# Refining a minibinder against Naegleria D-aminoacyl-tRNA deacylase

The target, D-aminoacyl-tRNA deacylase from Naegleria: MSKARVILQNITSANLLMNNVDEWKSTVNNRGVVLYLSFMKGCTSEDVSKIVKQILQSKSISTGLDSKQAICELDNFDIVIVPQASIAGKLKDKNFQYYQLIDKDTGLQLYEHFVKEVHSMMTGREGNVIISGTYGNRQGLQFSSDGPYCHIFEV

The starting binder, 93 residues long: SDDDDRVRFDFRLLSTFDDGELDLDLIAEASNVTSQQQLSQAKQAMLQSASLFGVGGDDDADVDADLSAYFDSAAGKLTVTLSFSADVDDDDS

Folding the sequences together gives this model.
């Protein structure tokens, strides 16, 4: 049973709604990722640290000529973090079910830990923007991509 | 190469989770679609992306989802829209 799920979506640019109304933040580079995340019951801070490490250390970003690098190795690369309950859905007996979502208070604590770990692992990188959505709010996201691909990470 | 001739993808996502109700609206557009191969590839990429949000699965009893696609061949633009609504039976208090 998964405790956390993160979908990595490649982007060239994005705008993220920071409040429920009209405050937007934008990426600044021409390359980056959106990280959609959800937490399930039983997820711990240790699980969050593990999945952040997996995401940021995987050789998932193409840099040309069959070369791939990890996000944590990149300057001028943007990260957009979006809490997104919809990715926690699982098909069971022809119905999507969300009964494994973590409670909101614990989820907020894990989300804040996730964001902190991303910032920590990007320490020393230059020219990166890290934008994180407000947990519990309406999430508004606009993004562009050259050829959308996704990677799924679970713990 | 000429980057202005590549298929370009733009997405707009709005989602809420309130009172156990999950709502999601997604609009995806692929521009500069000028060949059948590009159209087929764009459809595949956009459907793959949509499936990550719990769409493209089974017909549902507990989930309302509308997925539509429209190709404007004169403009070279493919538009995919997704509206998704689910009641999450979560007893956490």
């Amino acid at each position: 049973m998964s405790k956390a799920r993160v979908i990595l979506q490649n982007i060239t640019s994005a705008n993220l709604l920071m409040n429920n109304v009209d405050e937007w933040k934008s990426t600044v580079n021409n390359r980056g990722v959106v990280l959609y995340l959800s937490f399930m019951k039983g997820c711990t801070s240790e699980d969050v640290s593990k999945i952040v490490k997996q995401i940021l250390q995987s050789k998932s970003i193409s840099t040309g000529l069959d070369s791939k690098q990890a996000i944590c190795e990149l300057d001028n690369f943007d990260i957009v973090i979006v809490p997104q309950a919809s990715i926690a859905g699982k098909l069971k007996d022809k119905n999507f079910q969300y009964y494994q979502l973590i409670d909101k208070d614990t989820g907020l604590q894990l989300y804040e830990h996730f964001v902190k770990e991303v910032h920590s692992m990007m320490t020393g990188r230059e020219g990166n923007v890290i934008i994180s959505g407000t947990y519990g709010n309406r999430q508004g996201l606009q993004f562009s991509s050259d050829g959308p691909y996704c990677h799924i990470f679970e713990v | 190469s000429d980057d202005d001739d590549r298929v370009r993808f733009d997405f707009r996502l709005l989602s809420t989770f309130d009172d156990g109700e999950l709502d999601l609206d997604l609009i995806a557009e692929a521009s500069n679609v000028t060949s059948q191969q590009q159209l087929s590839q764009a459809k595949q990429a956009m459907l793959q992306s949509a499936s990550l949000f719990g769409v493209g699965g089974d017909d549902d009893a507990d989930v309302d989802a509308d997925l539509s696609a429209y190709f404007d061949s004169a403009a070279g633009k493919l538009t995919v829209t997704l509206s998704f609504s689910a009641d999450v039976d979560d007893d956490d208090s």

The binder's first strand pairs with target Q139 to S145 through backbone hydrogen bonds. Its helix lies against target I7, Y36 and C150, while other binder residues reach target F96 and Y98. Every structure and outcome here is computed, and none comes from an assay. Residues belong to the binder unless marked as the target's.

## 1. L14F and S49T

L14, in the first strand, touches target R138, and S49, in the helix, grazes target Q9 and P148. How do L14F and S49T compare with the start?

Predicted affinity rises, and this candidate becomes the current lead. F14 reaches target W24 and G140 as well as R138, while T49 makes the same faint contacts as serine. The broader ring plausibly covers more surface, though neither change is tested alone.

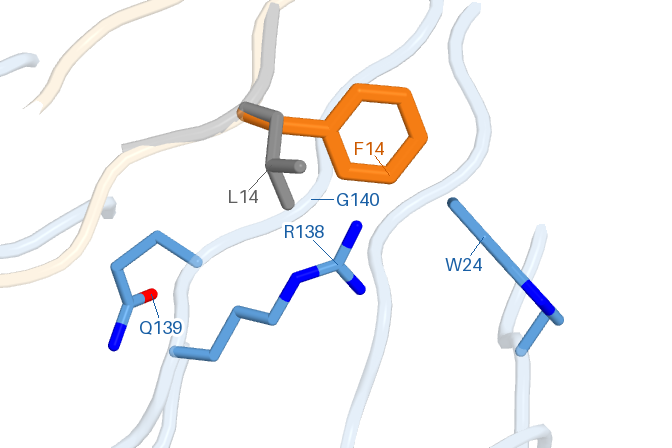
L14F beside target W24, R138 and G140, with the old side chain gray, the new one orange and target residues blue. Only one of the repeated predictions is pictured each time, with dashes for its possible hydrogen bonds; a bond that most other predictions lack is treated as absent in the text.

## 2. S15T and G54Y

S15 hydrogen-bonds to target Q84 and the Q139 backbone, and the backbone of G54 bonds to target Y98. What follows from S15T and G54Y?

Predicted binding is about the same, so the current lead stays. T15 keeps both bonds and rests against target Q84. Y54 meets target F96 but loses the bond to Y98, so gains and losses may cancel.

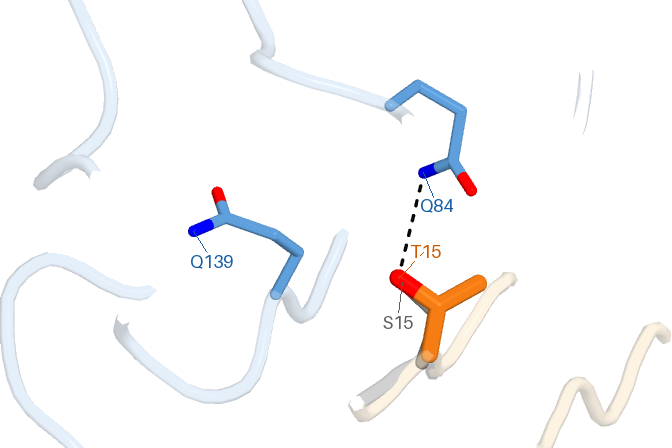
S15T with target Q84 and Q139.

## 3. F9S and V55L

F9 pairs with the backbone of target S145 and lies against S145, D146 and P148. V55 brushes target F96. How does a candidate with F9S and V55L fare?

It is less likely to bind, by the model, and is dropped. S9 retains only the backbone bond, and L55 remains peripheral. The likely cost is the ring's cover over the target loop, which serine is too small to supply.

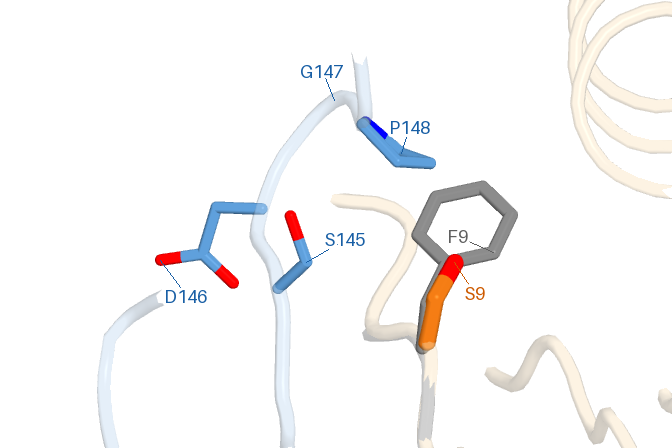
F9S with target S145 through P148.

## 4. D60G and D90R

Both residues sit in loops: D60 has no lasting target contact, and D90 skims target Y99. What do D60G and D90R do?

Predicted affinity holds level, and neither is kept. G60 and R90 make no stable contacts, which may explain why even a charge reversal matters little.

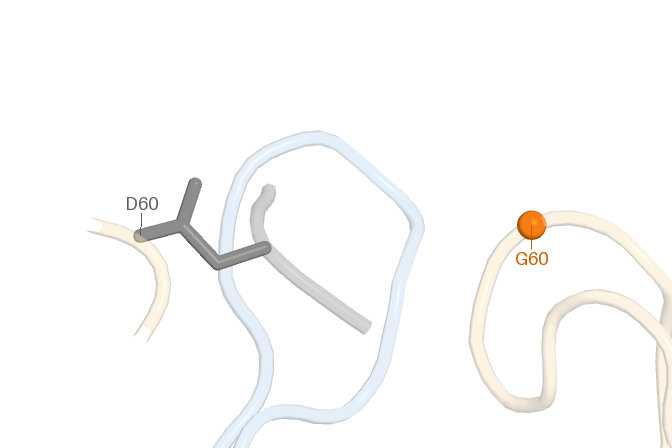
D60G, with the old binder laid onto the new pose and no target residue close enough to draw.

## 5. F9Y, D58Q and Y70D

F9 covers target S145, D146 and P148, D58 grazes target N95 and F96, and Y70 is off the interface. What happens with F9Y, D58Q and Y70D?

The candidate ties with the current lead by the score and is set aside. Y9 preserves the ring's contacts and adds target G147. Q58 just reaches target K94, and D70 stays clear. Tyrosine appears to be an adequate substitute for phenylalanine.

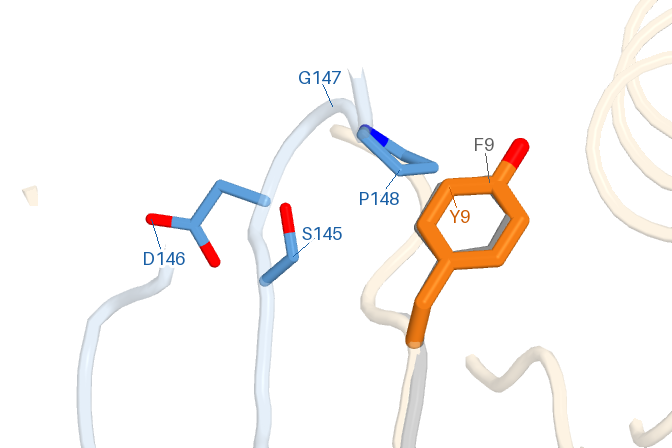
F9Y with target S145, D146, G147 and P148.

## 6. L13Q, F14Q and D89M

L13 meets target L141 through both backbone and side chain. F14 covers target W24, R138 and G140, and D89 brushes target Y98 and Y99. Where do L13Q, F14Q and D89M leave the design?

Predicted binding is weaker, so all are discarded. Q13 keeps its contacts and hydrogen-bonds to target Y36. Q14 bonds to target R138 but gives up W24 and G140, and M89 stays marginal. The new polar bonds probably fail to repay the lost nonpolar burial.

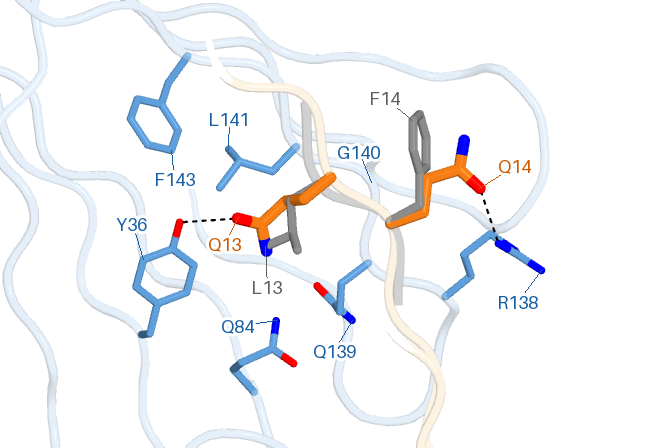
L13Q and F14Q with target Y36, R138, G140 and L141.

## 7. F9Y and G57V

F9 still lies over target S145, D146 and P148, while G57, in a loop, skims target N95 and F96. How do F9Y and G57V compare?

Predicted affinity is essentially unchanged, and the current lead stands. Y9 again adds target G147, and V57 only grazes target L91. That extra reach seems to be worth little.

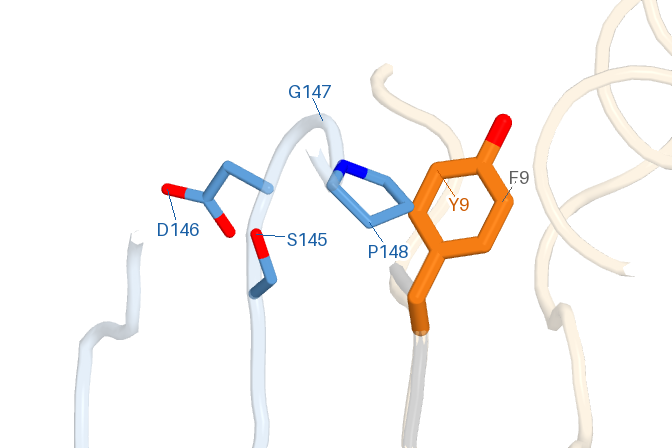
F9Y near target S145 through P148.

## 8. F9Y, D10N and F53L

Next to F9 and its contacts with target S145, D146 and P148, D10 hydrogen-bonds to target S144. In the helix, F53 touches target Y36, Q84 and I87. What comes of F9Y, D10N and F53L?

This candidate is more likely to bind, by the model, and becomes the current lead. Y9 matches the old contacts, and N10 keeps its bond while adding target Q142. L53 retains only target Y36 of its former neighbors, but its backbone bonds to target S86. L52 also gains target I152, and A86 gains target Y98.

The smaller leucine may let the helix settle, and asparagine removes a charge at the interface. F9Y makes little difference in earlier candidates, which points toward the other two changes without separating them.

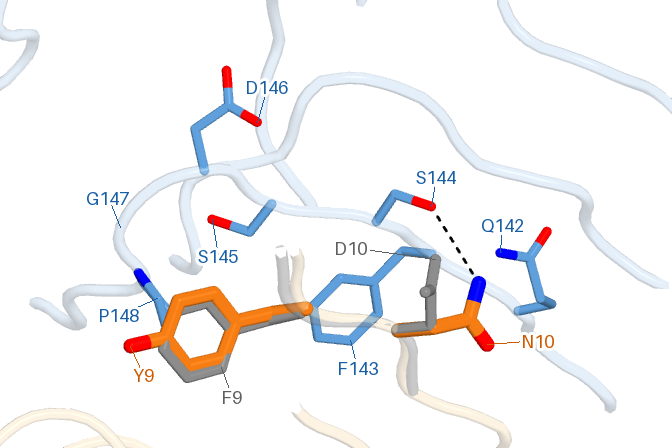
F9Y and D10N along target Q142 through P148.

## 9. A61D, D62N and F84L

A61 brushes target N95, D62 has no lasting contact, and F84, in the fourth strand, touches target Y98. What is the effect of A61D, D62N and F84L?

Predicted binding is much the same, and the current lead remains. The loop residues stay peripheral, L84 loses target Y98, and L22 loses target A85. The ring at 84 appears dispensable here.

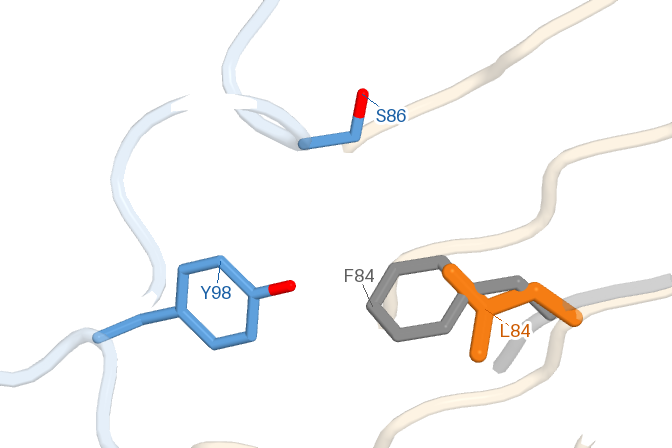
F84L with target S86 and Y98.

## 10. Y9E and L52I

Y9 covers target S145, D146 and P148, and L52 sits against target I7, C150 and I152. How do Y9E and L52I fare?

Predicted affinity falls sharply, and the candidate is dropped. E9 keeps the backbone bond but otherwise touches only target P148. I52 loses target I152, and N10 loses target Q142. Glutamate replaces a ring with a negative charge near target D146, and isoleucine's early branching may fit the helix poorly. Either could contribute.

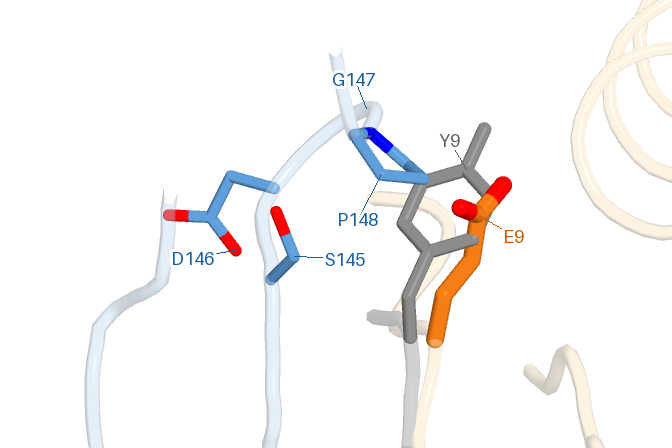
Y9E with target S145, D146 and P148.

## 11. F11I and A86N

F11 meets target F143 through backbone and side chain, and A86 touches target Y98. What happens with F11I and A86N?

The candidate is inferior by the score and is not kept. I11 holds both contacts, but N86 only grazes target Y98. Side-chain contacts from N10, L13 and L22 to target Q142, L141 and A85, respectively, disappear. The substitutions may loosen the surrounding fit, though their shares are unknown.

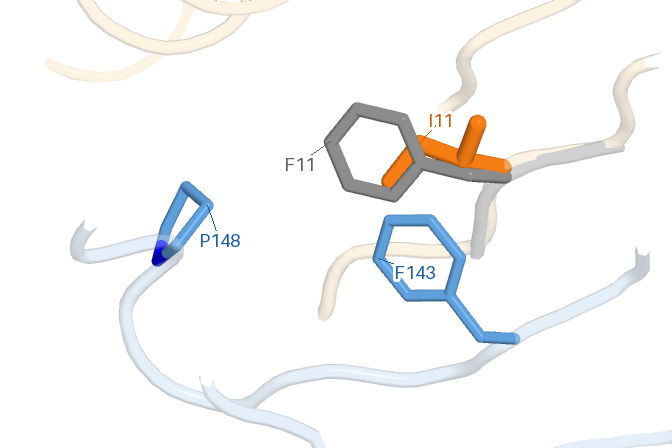
F11I with target F143 and P148.

## 12. R12K, L13P and L53M

R12 skims target L141 and Q142. L13 and L53 both touch target Y36, and their backbones bond to target L141 and S86, respectively. What do R12K, L13P and L53M bring?

Predicted binding is far weaker, so the current lead stays. K12 meets target Q142, and M53 adds target F143. P13 trades target Y36 for F143 while keeping a backbone bond. L52 loses target I152, and A86 loses target Y98. Proline is the likeliest problem, since it lacks an amide hydrogen and strains strand geometry.

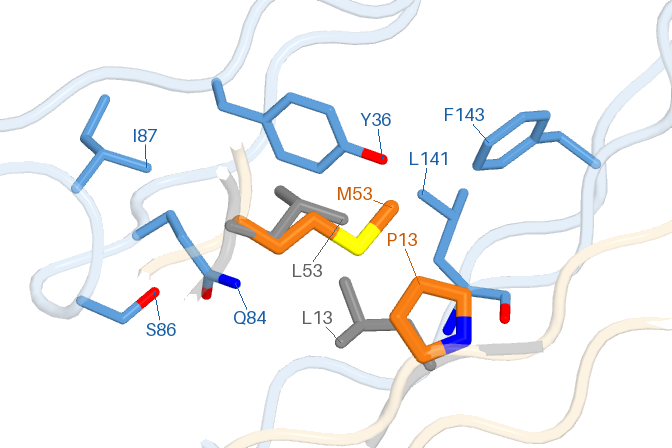
L13P and L53M with target Y36, S86, L141 and F143.

## 13. L13R, F14L and A61L

L13 lies against target Y36 and L141, F14 spans target W24, R138 and G140, and A61 brushes target N95. How does L13R with F14L and A61L compare?

Predicted affinity is much lower, and the candidate is discarded. The binder shifts, gaining some contacts but losing target Q142, A85 and I152. R13 keeps its backbone bond, with its side chain against target Y36 and Q84. L14 holds only target R138, and L61 makes no stable contact. A charge at a largely nonpolar site and the missing ring probably both hurt.

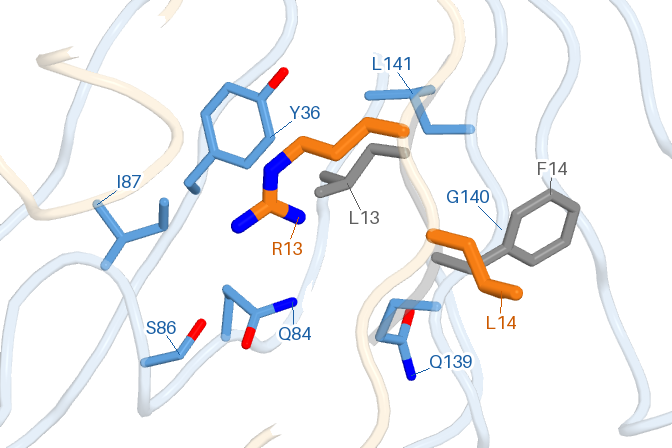
L13R and F14L with target Y36, Q84, G140 and L141.

## 14. Q36E, V55P and A61D

Q36 is away from the target, V55 grazes target F96, and A61 grazes target N95. What results from Q36E, V55P and A61D?

The candidate is about as likely to bind, by the model, and the current lead stands. P55 rests on target F96, while E36 and D61 lack lasting contacts. Proline may be tolerated because this position is near the helix's end.

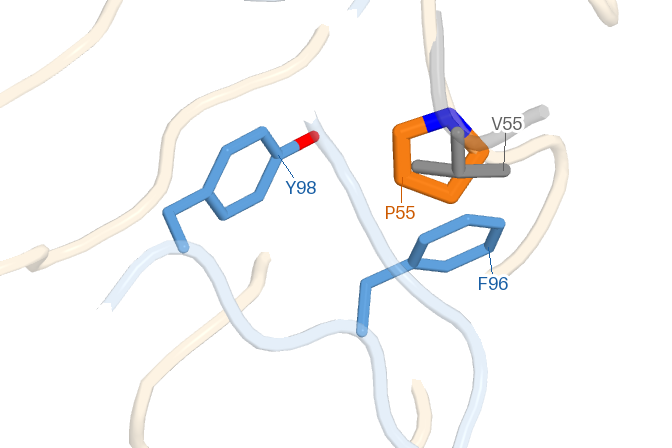
V55P with target F96 and Y98.

## 15. R12H, L22E and D58S

L22, in the second strand, touches target A85, S86 and Y98. R12 skims target L141 and Q142, and D58 skims target K94 and F96. How do R12H, L22E and D58S fare?

Predicted affinity falls, and none is kept. E22 hydrogen-bonds to target S86 and Y98 but loses A85. H12 meets target Q142, and S58 loses contact. L52 also loses target I7, and F84 loses target Y98. Stripping water from a carboxylate may cost more than its new bonds return.

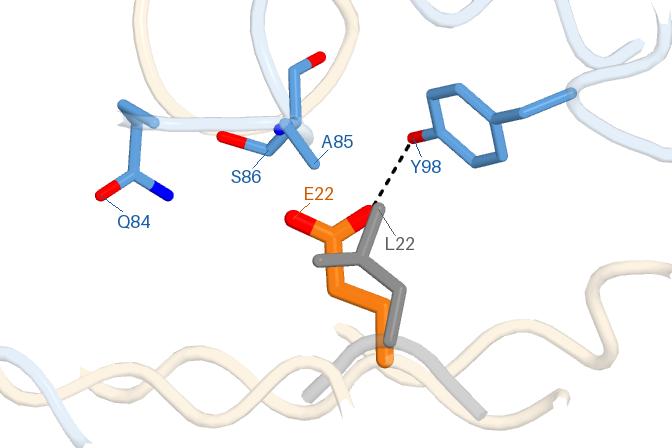
L22E with target A85, S86 and Y98.

## What this target favors

The best design is candidate 8, which carries F9Y, D10N, L14F, S49T and F53L and is superior to the start by the score: SDDDDRVRYNFRLFSTFDDGELDLDLIAEASNVTSQQQLSQAKQAMLQTASLLGVGGDDDADVDADLSAYFDSAAGKLTVTLSFSADVDDDDS

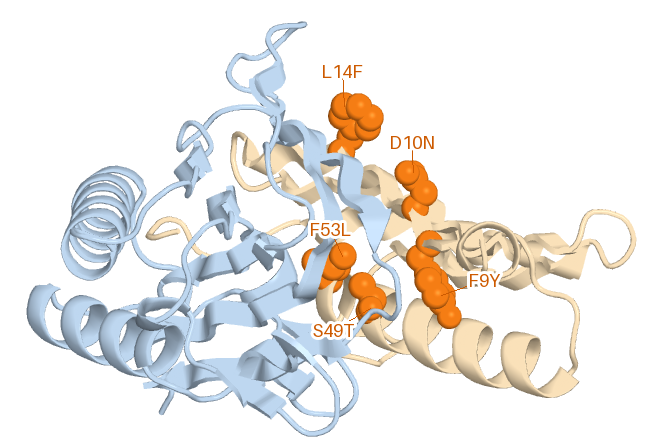
The whole final complex, with the target pale blue, the binder pale orange and side chains that differ from the start as orange spheres.

The predictions favor an intact strand pairing binder positions 9, 11, 13 and 15 with target S145, F143, L141 and Q139. They favor aromatic rings at 9, over the target loop around P148, and at 14, against target W24 and R138. The best design also has F11 against target F143 and a neutral N10 bonded to target S144.

Leucines suit the other main contacts: 13 and 53 at target Y36, 22 at target A85 and Y98, and 52 at target I7, C150 and I152. The loop positions sampled appear permissive.

Because changes come in groups, individual effects remain inferences. Still, the predictions argue against proline at 13, serine at 9, losing the ring at 14, and charges at 9, 13 or 22. Extra hydrogen bonds do not appear to compensate for lost nonpolar contact.